# Sequence changes at a nanobody interface with HypA

The target was HypA from a Chloroflexota bacterium, a nickel metallochaperone involved in hydrogenase maturation. Its binding site spanned an acidic helix face, neighbouring strands and a loop. The binder was a 121-residue nanobody, numbered sequentially rather than by an antibody scheme.

Target sequence: MHEMRTAQRLVDEAVELMAEERAECVTDIEVVLDSAARLTADSVRQQFEVAAHGTPAEGAALHVRLAPGRYWCVDCTFEFSSLAPCGGACPRCGRRVLSLDGEAAAHVVAIGVAAP

Starting nanobody: EVQLVESGGGLVQAGGFLRLSCELRGSHFIFLYMAWFRQAPGKEREFVAGMRKGTAYAEFVKGRFTISRDNAKSTVYLQMSSLKPEDTAIYFCARLYRGSGGNYGGGVDYWGRGTQVTVSS

Folding the sequences together gives this model.
């Protein structure tokens, strides 16, 4: 379900931008996936196919790229980025950290569209 | 390979106008989040203007700058008017991978190399 909610959000964002540009279908979606997310590019693509069925984004090529996750240490009051799964521990104090990305760890950054 | 190429900087007198351009090269895609930042000597890079579904501006802009885009030319613009000496900085174009939240720098994918704006009194 986490992958499906992410995939549905990607479809919704892509279709919204397509409509703003007055195009009729989405041909490509570039996605940045937070490397700290418990998602893989393959699992997101698989659920995207399900979520995109019957939408203008059906069949769009998904271009997935990884980025470091963002975290906050409450005790040290600073933000940092990390490639470690689940953020690891704060690099200064060793305590647990909060994800600033939350569960929405995949972001649409660009789309390709086709005209009517 | 995606590249952001800024142009349009230069020397201008206070009260003057400049139009900065940021050409996106290496992609025909429509980008969701684009922004302008600036950095004066000895200061941290700061947000100037951004666009997504709407526009957002730093408080110091006070209606003097307008961000816009032309997707047919793969170009984002910053129209600057009523320029002040404190606007002197290197201006950077940026592509963002997440929405605004007050700290736009943490969500930048790509930076341009920057274009110098110098405002003389």
């Amino acid at each position: 379900m986490h992958e499906m909610r992410t995939a549905q959000r990607l479809v919704d964002e892509a279709v919204e931008l397509m409509a703003e540009e007055r195009a009729e279908c989405v041909t490509d979606i570039e996605v940045v996936l937070d490397s700290a997310a418990r998602l893989t590019a393959d699992s997101v693509r698989q659920q995207f196919e399900v979520a995109a069925h019957g939408t203008p984004a059906e069949g769009a090529a998904l271009h997935v790229r990884l980025a470091p996750g963002r975290y906050w240490c409450v005790d040290c009051t600073f933000e940092f980025s990390s490639l470690a799964p689940c953020g690891g521990a704060c690099p200064r104090c060793g305590r647990r950290v909060l994800s600033l990305d939350g569960e929405a760890a995949a972001h649409v950054v660009a789309i390709g569209v086709a005209a009517p | 390979e995606v590249q952001l190429v800024e142009s349009g900087g230069g020397l201008v007198q206070a009260g003057g106008f400049l139009r900065l351009s940021c050409e996106l090269r290496g992609s025909h895609f429509i980008f969701l989040y684009m922004a302008w930042f600036r950095q004066a000597p000895g200061k941290e890079r700061e947000f100037v203007a951004g666009m997504r579904k709407g526009t957002a501006y730093a408080e110091f802009v006070k209606g003097r700058f307008t961000i816009s885009r032309d997707n047919a030319k793969s170009t984002v613009y910053l129209q600057m008017s009523s320029l002040k000496p404190e606007d002197t900085a290197i201006y950077f174009c940026a592509r963002l991978y997440r929405g605004s939240g007050g700290n736009y720098g943490g969500g930048v994918d790509y930076w341009g190399r920057g274009t110098q704006v110098t405002v003389s009194s």

All structures and binding effects were computed, and only experiments could confirm them. Each variant was built on the baseline, the best design up to that point, and compared with it. Changed positions belong to the nanobody, and the residues they contact belong to HypA.

## 1. Position 106

The first variant changed G to A at position 106, a CDR3 site without steady target contact. Predicted affinity was essentially unchanged, and the baseline stood. Alanine made no lasting contact either, although nanobody L32 gained packing against HypA E13.

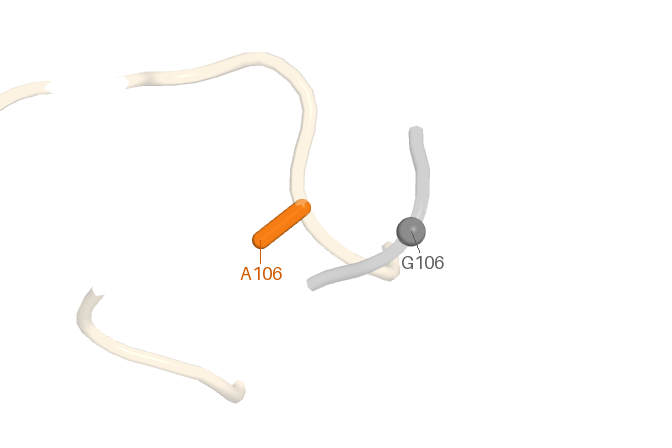
G to A at position 106, with no target residue near enough to draw; close-ups show old side chains in gray, new ones in orange and target residues in blue. In every panel, a dashed line is a polar contact in that particular model; some don't hold up in repeat predictions, and the text doesn't count them.

## 2. Position 32

In CDR1, L32 lay against L17, V108 and V109 and shared a backbone hydrogen bond with V109. Changing L to F at position 32 left the nanobody about as likely to bind, by the model, and leucine stayed. The ring reached L17, E21, A110 and I111 and kept the backbone bond, apparently trading one set of contacts for a comparable one.

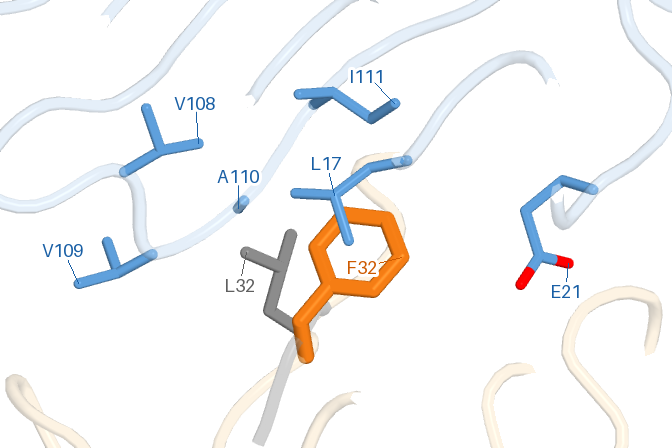
L to F at position 32, with target L17, E21 and V108 to I111.

## 3. Position 95

R95 in CDR3 formed a salt bridge with E30 while sitting near the like-charged R65. A change of R to Y at position 95 was expected to reduce affinity and was discarded. No reliable pose emerged, but a rigid ring may fit poorly beside these charged residues.

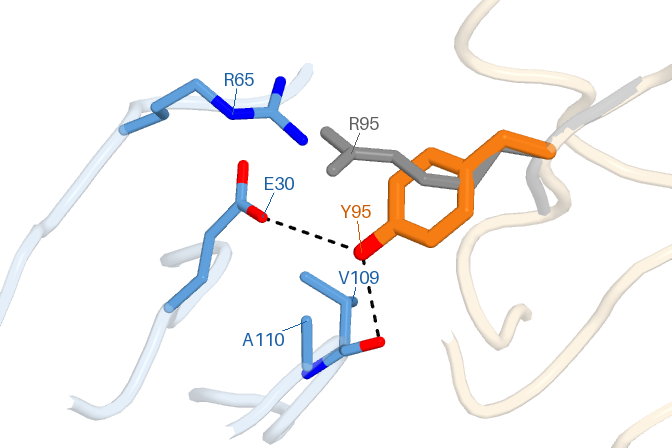
R to Y at position 95, with target E30, R65, V109 and A110.

## 4. Position 95

The same arginine, partner of E30, was next changed from R to F. Predicted affinity decreased sharply, so arginine remained. The binding geometry was again uncertain. Phenylalanine has tyrosine's bulk without its hydroxyl, which might suit these polar surroundings even less.

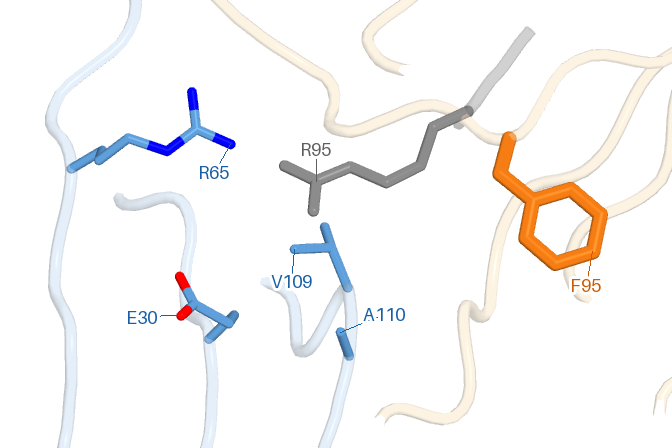
R to F at position 95, with target E30, R65, V109 and A110.

## 5. Positions 30, 32 and 98

This variant combined I to T at position 30, L to R at position 32 and R to P at position 98. I30 had touched L17 and E21 and bonded to the I111 backbone, L32 had covered L17, V108 and V109, and R98 had lain against R70 while pairing with D101. By the model, the variant was less likely to bind, and it was dropped. It could not be placed with confidence. Lost hydrophobic packing or a constrained CDR3 could have contributed, but no single change could be blamed.

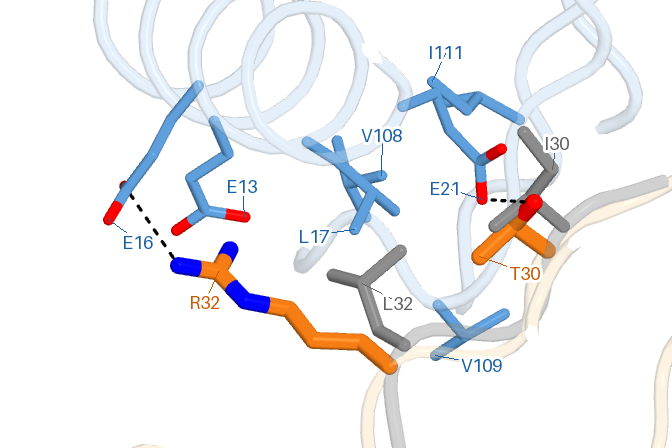
I to T at position 30 and L to R at position 32, with target residues including L17, E21, V109 and I111.

## 6. Positions 29, 98 and 109

The changes here were F to K at position 29, R to Q at position 98 and D to Q at position 109. F29 had rested on D28, H63 and A110 to G112, while R98 and D109 had formed salt bridges with D101 and R65, respectively. The combination was expected to reduce affinity greatly and was rejected. The model found no dependable pose. Removing two ion pairs while putting a charge on a largely nonpolar patch may have been too much at once.

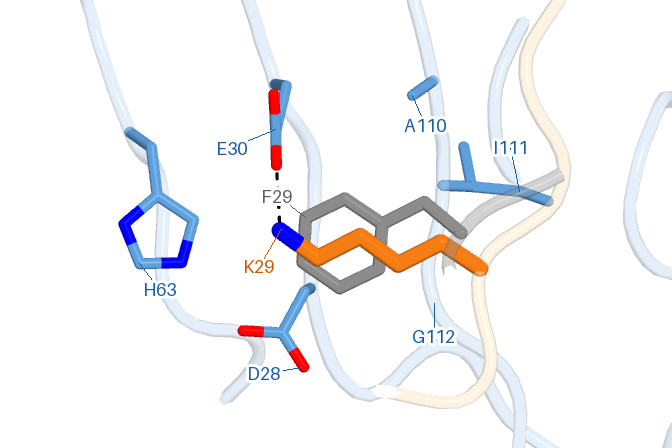
F to K at position 29, with target D28, E30, H63 and A110 to G112.

## 7. Position 53

K53 in CDR2 formed a salt bridge with E16 on the helix. With K to T at position 53, predicted affinity held steady, as did the baseline. Threonine settled against E16 and E20, suggesting that the ion pair was dispensable.

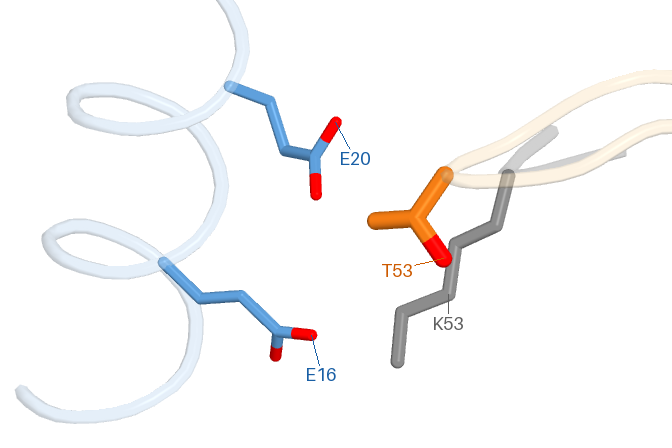
K to T at position 53, with target E16 and E20.

## 8. Position 53

Changing K to E at position 53 reversed the charge facing E16. The variant was about equally likely to bind, by the model, and was not adopted. Glutamate made no persistent contact, so this position probably contributed little.

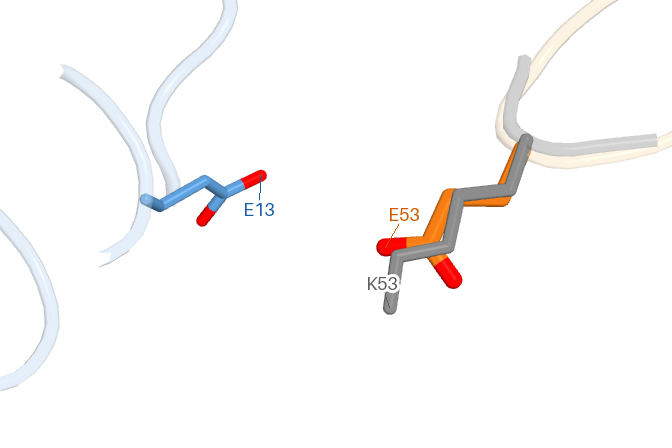
K to E at position 53, with target E13 and the old binder overlaid on the new pose.

## 9. Position 31

F31 in CDR1 leaned on A110 before a change of F to P at position 31. Predicted affinity increased greatly, and this variant became the baseline. Proline only grazed L17, V109 and A110, so contacts did not explain the gain. Its ring restricts the backbone and may have held the loop in a shape that let nanobody residues 30 and 32 hydrogen-bond to the target strand.

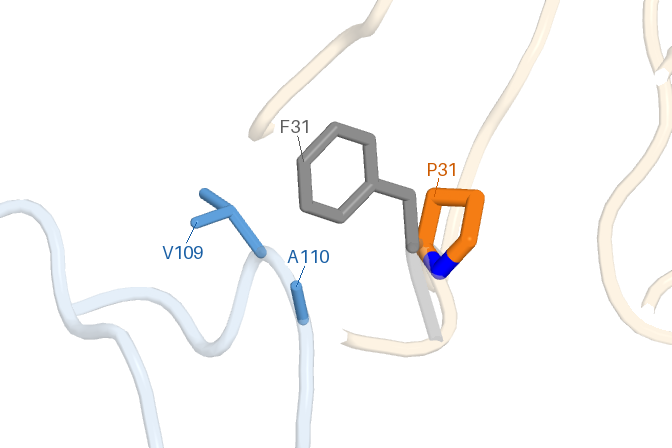
F to P at position 31, with target V109 and A110.

## 10. Position 107

G107 in CDR3 scarcely reached R70. The change of G to Y at position 107 was expected to enhance affinity and was carried forward. Tyrosine packed against R70 and hydrogen-bonded to both R70 and D101, probably because a ring with a polar tip suits such a charged pair. Nanobody R98 also gained a salt bridge with HypA D34, while nanobody Y97 exchanged contact with H107 for A67.

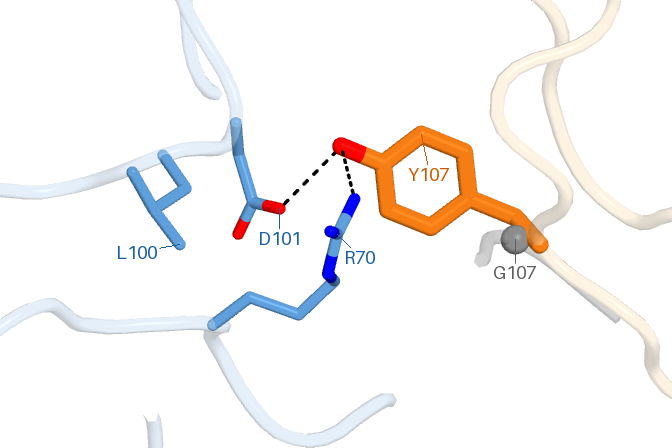
G to Y at position 107, with target R70, L100 and D101.

## 11. Position 95

In this baseline, R95 paired with E30, lay near R65 and touched V109. Changing R to Q at position 95 had little effect on predicted affinity, and arginine was retained. Glutamine merely brushed V109 and A110. The salt bridge thus seemed optional, perhaps offset by repulsion from R65. The earlier losses here more plausibly reflected aromatic bulk, although they arose on a different baseline.

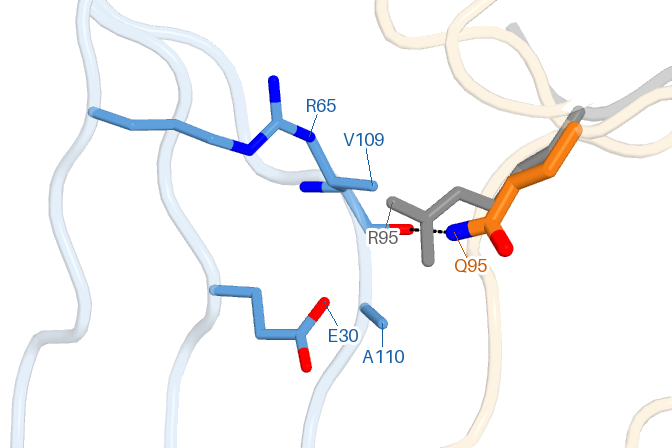
R to Q at position 95, with target E30, R65, V109 and A110.

## 12. Positions 29, 32 and 97

Three changes came together: F to L at position 29, L to N at position 32 and Y to T at position 97. F29 had contacted D28, H63, I111 and G112; L32 had contacted E13, L17, V108 and V109; and Y97 had contacted V32 and A67. The result was more likely to bind, by the model, and became the baseline.

L29 packed on A110 and I111, and T97 on V32 and V109. N32 kept the backbone bond to V109 and added a hydrogen bond to the V108 backbone. Elsewhere, nanobody R52 gained salt bridges with E16 and E20, and R98 a hydrogen bond to HypA H107. Smaller side chains may have allowed a closer fit, but this variant could not apportion the credit.

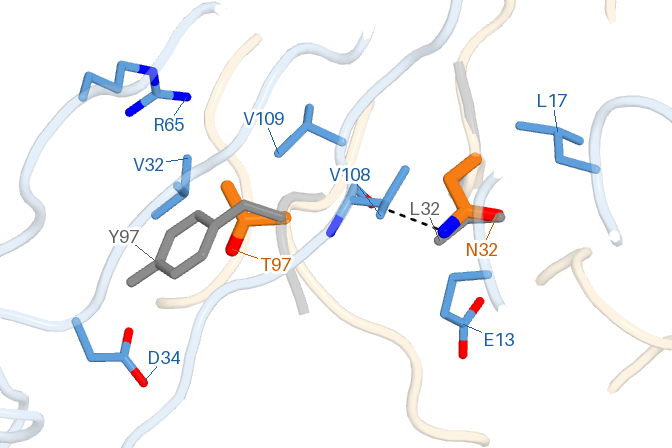
L to N at position 32 and Y to T at position 97, with target residues including L17, V32, V108 and V109.

## 13. Position 29

L29 sat against A110 and I111, and L to F at position 29 restored the original residue. No appreciable shift in affinity was expected, so leucine stayed. Phenylalanine additionally reached D28, H63 and G112, to no evident advantage. The preceding gain therefore probably came from position 32, position 97 or both.

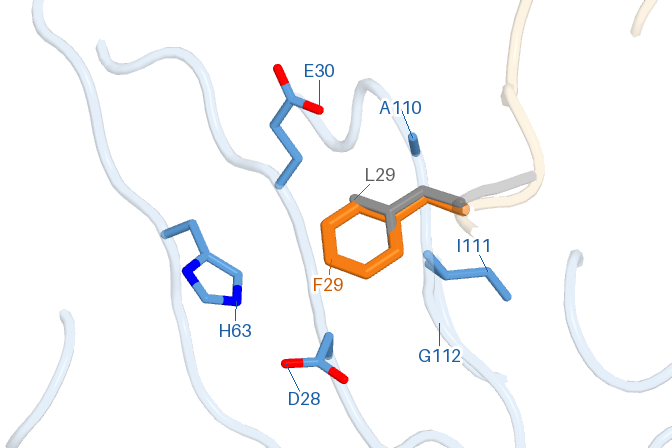
L to F at position 29, with target D28, E30, H63 and A110 to G112.

## 14. Position 33

Y33 in CDR1 made only glancing contact with E13 and V108. After Y to R at position 33, predicted affinity stayed level, and the baseline was kept. Arginine formed a salt bridge with E13, but nanobody R52 lost its bridge to E20, possibly cancelling any benefit.

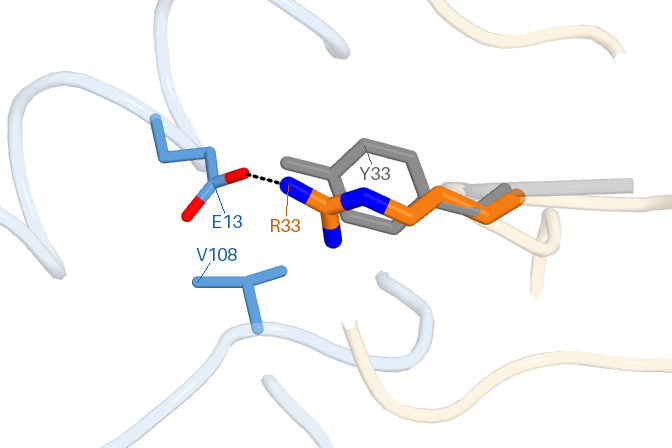
Y to R at position 33, with target E13 and V108.

## 15. Position 31

P31 lightly touched L17, V109 and A110. Changing P to L at position 31 decreased predicted affinity, so proline remained. Leucine made the same faint contacts, while nanobody R52 lost its bridges to E16 and E20. This supported the inference that proline acted through loop shape.

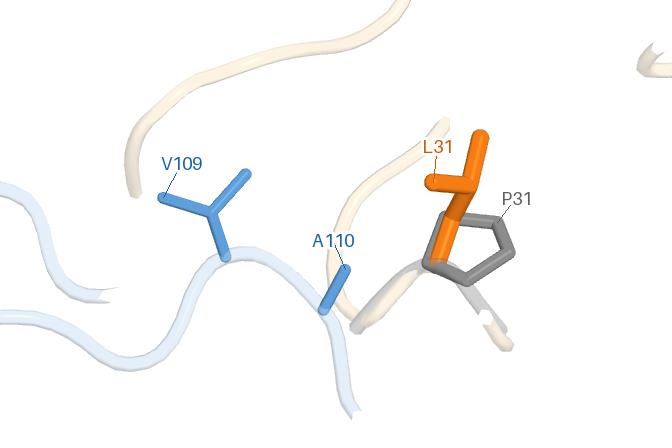
P to L at position 31, with target V109 and A110.

## 16. Position 96

L96 in CDR3 just reached V109. By the model, L to M at position 96 made binding neither more nor less likely, and it was not retained. Methionine was equally peripheral. Nanobody R52 lost its bridge to E20 and Y107 its contacts with R70, without evident cost.

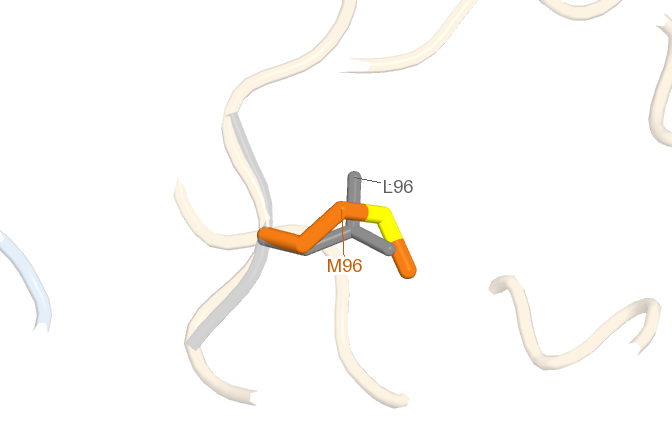
L to M at position 96, with no target residue near enough to draw.

## 17. Position 106

G106, now at the fringe of R70, was again changed from G to A. Predicted affinity barely moved, and glycine stayed. Alanine rested against R70, a contact presumably too small to matter.

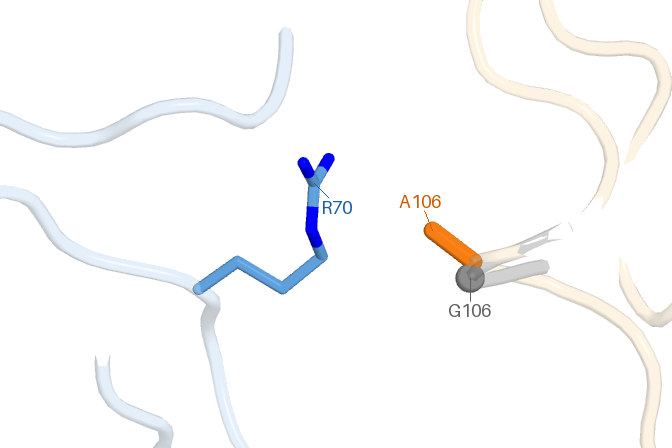
G to A at position 106, with target R70.

## 18. Position 32

N32 touched L17 and V109 and hydrogen-bonded to the backbones of V108 and V109. The change of N to W at position 32 was expected to reduce affinity and was set aside. Tryptophan covered E13, L17, V108 and V109 and kept the V109 bond, but lost the bond to V108. The R52 and Y107 contacts lost in variant 16 also disappeared. Since those losses had been tolerated, the missing hydrogen bond or the ring's bulk was the likelier cause.

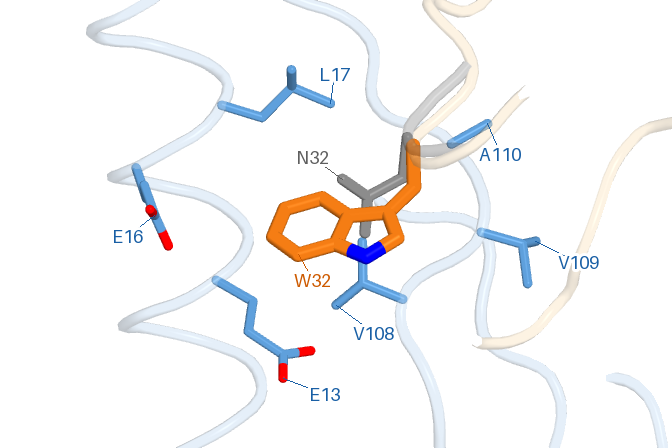
N to W at position 32, with target E13, E16, L17 and V108 to A110.

## 19. Position 104

Y104 in CDR3 had no stable target contact. With Y to Q at position 104, expected affinity was much the same, and the baseline stood. Glutamine likewise stayed clear of the interface.

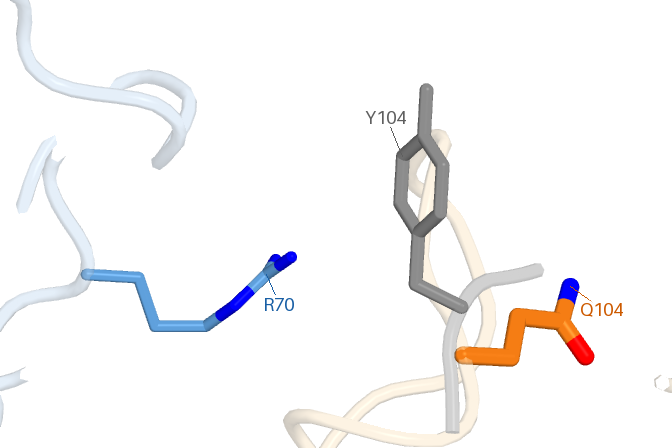
Y to Q at position 104, with target R70.

## What the predictions favor against HypA

Variant 12 was the best design overall, carrying L29, P31, N32, T97 and Y107. By the model, it was far more likely to bind than the starting nanobody, and its interface was predicted with confidence.

Final nanobody: EVQLVESGGGLVQAGGFLRLSCELRGSHLIPNYMAWFRQAPGKEREFVAGMRKGTAYAEFVKGRFTISRDNAKSTVYLQMSSLKPEDTAIYFCARLTRGSGGNYGGYVDYWGRGTQVTVSS

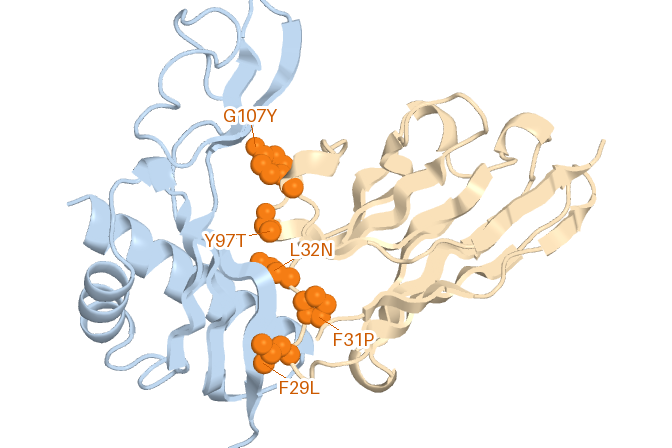
The final complex, with the target in pale blue, the binder in pale orange and side chains that differ from the start as orange spheres.

The predictions favored a CDR1 laid along the HypA strand from V108 to I111, held by backbone hydrogen bonds from nanobody I30 and N32. Proline at position 31 gave the clearest benefit. Position 29 accepted either leucine or phenylalanine, while a compact, polar N32 and a small T97 were favored as a pair. In CDR3, tyrosine at position 107 suited HypA R70 and D101.

Charged residues completed the modelled interface: nanobody R52 paired with E13, E16 and E20, R98 with D34, and D109 with R65, although none was tested alone. The salt bridges from positions 53 and 95 appeared replaceable, and positions 96, 104 and 106 tolerated the changes tried. The predictions argued against aromatic rings at position 95, tryptophan at position 32, replacing P31, and the two combinations that altered R98 while introducing a positive charge into CDR1.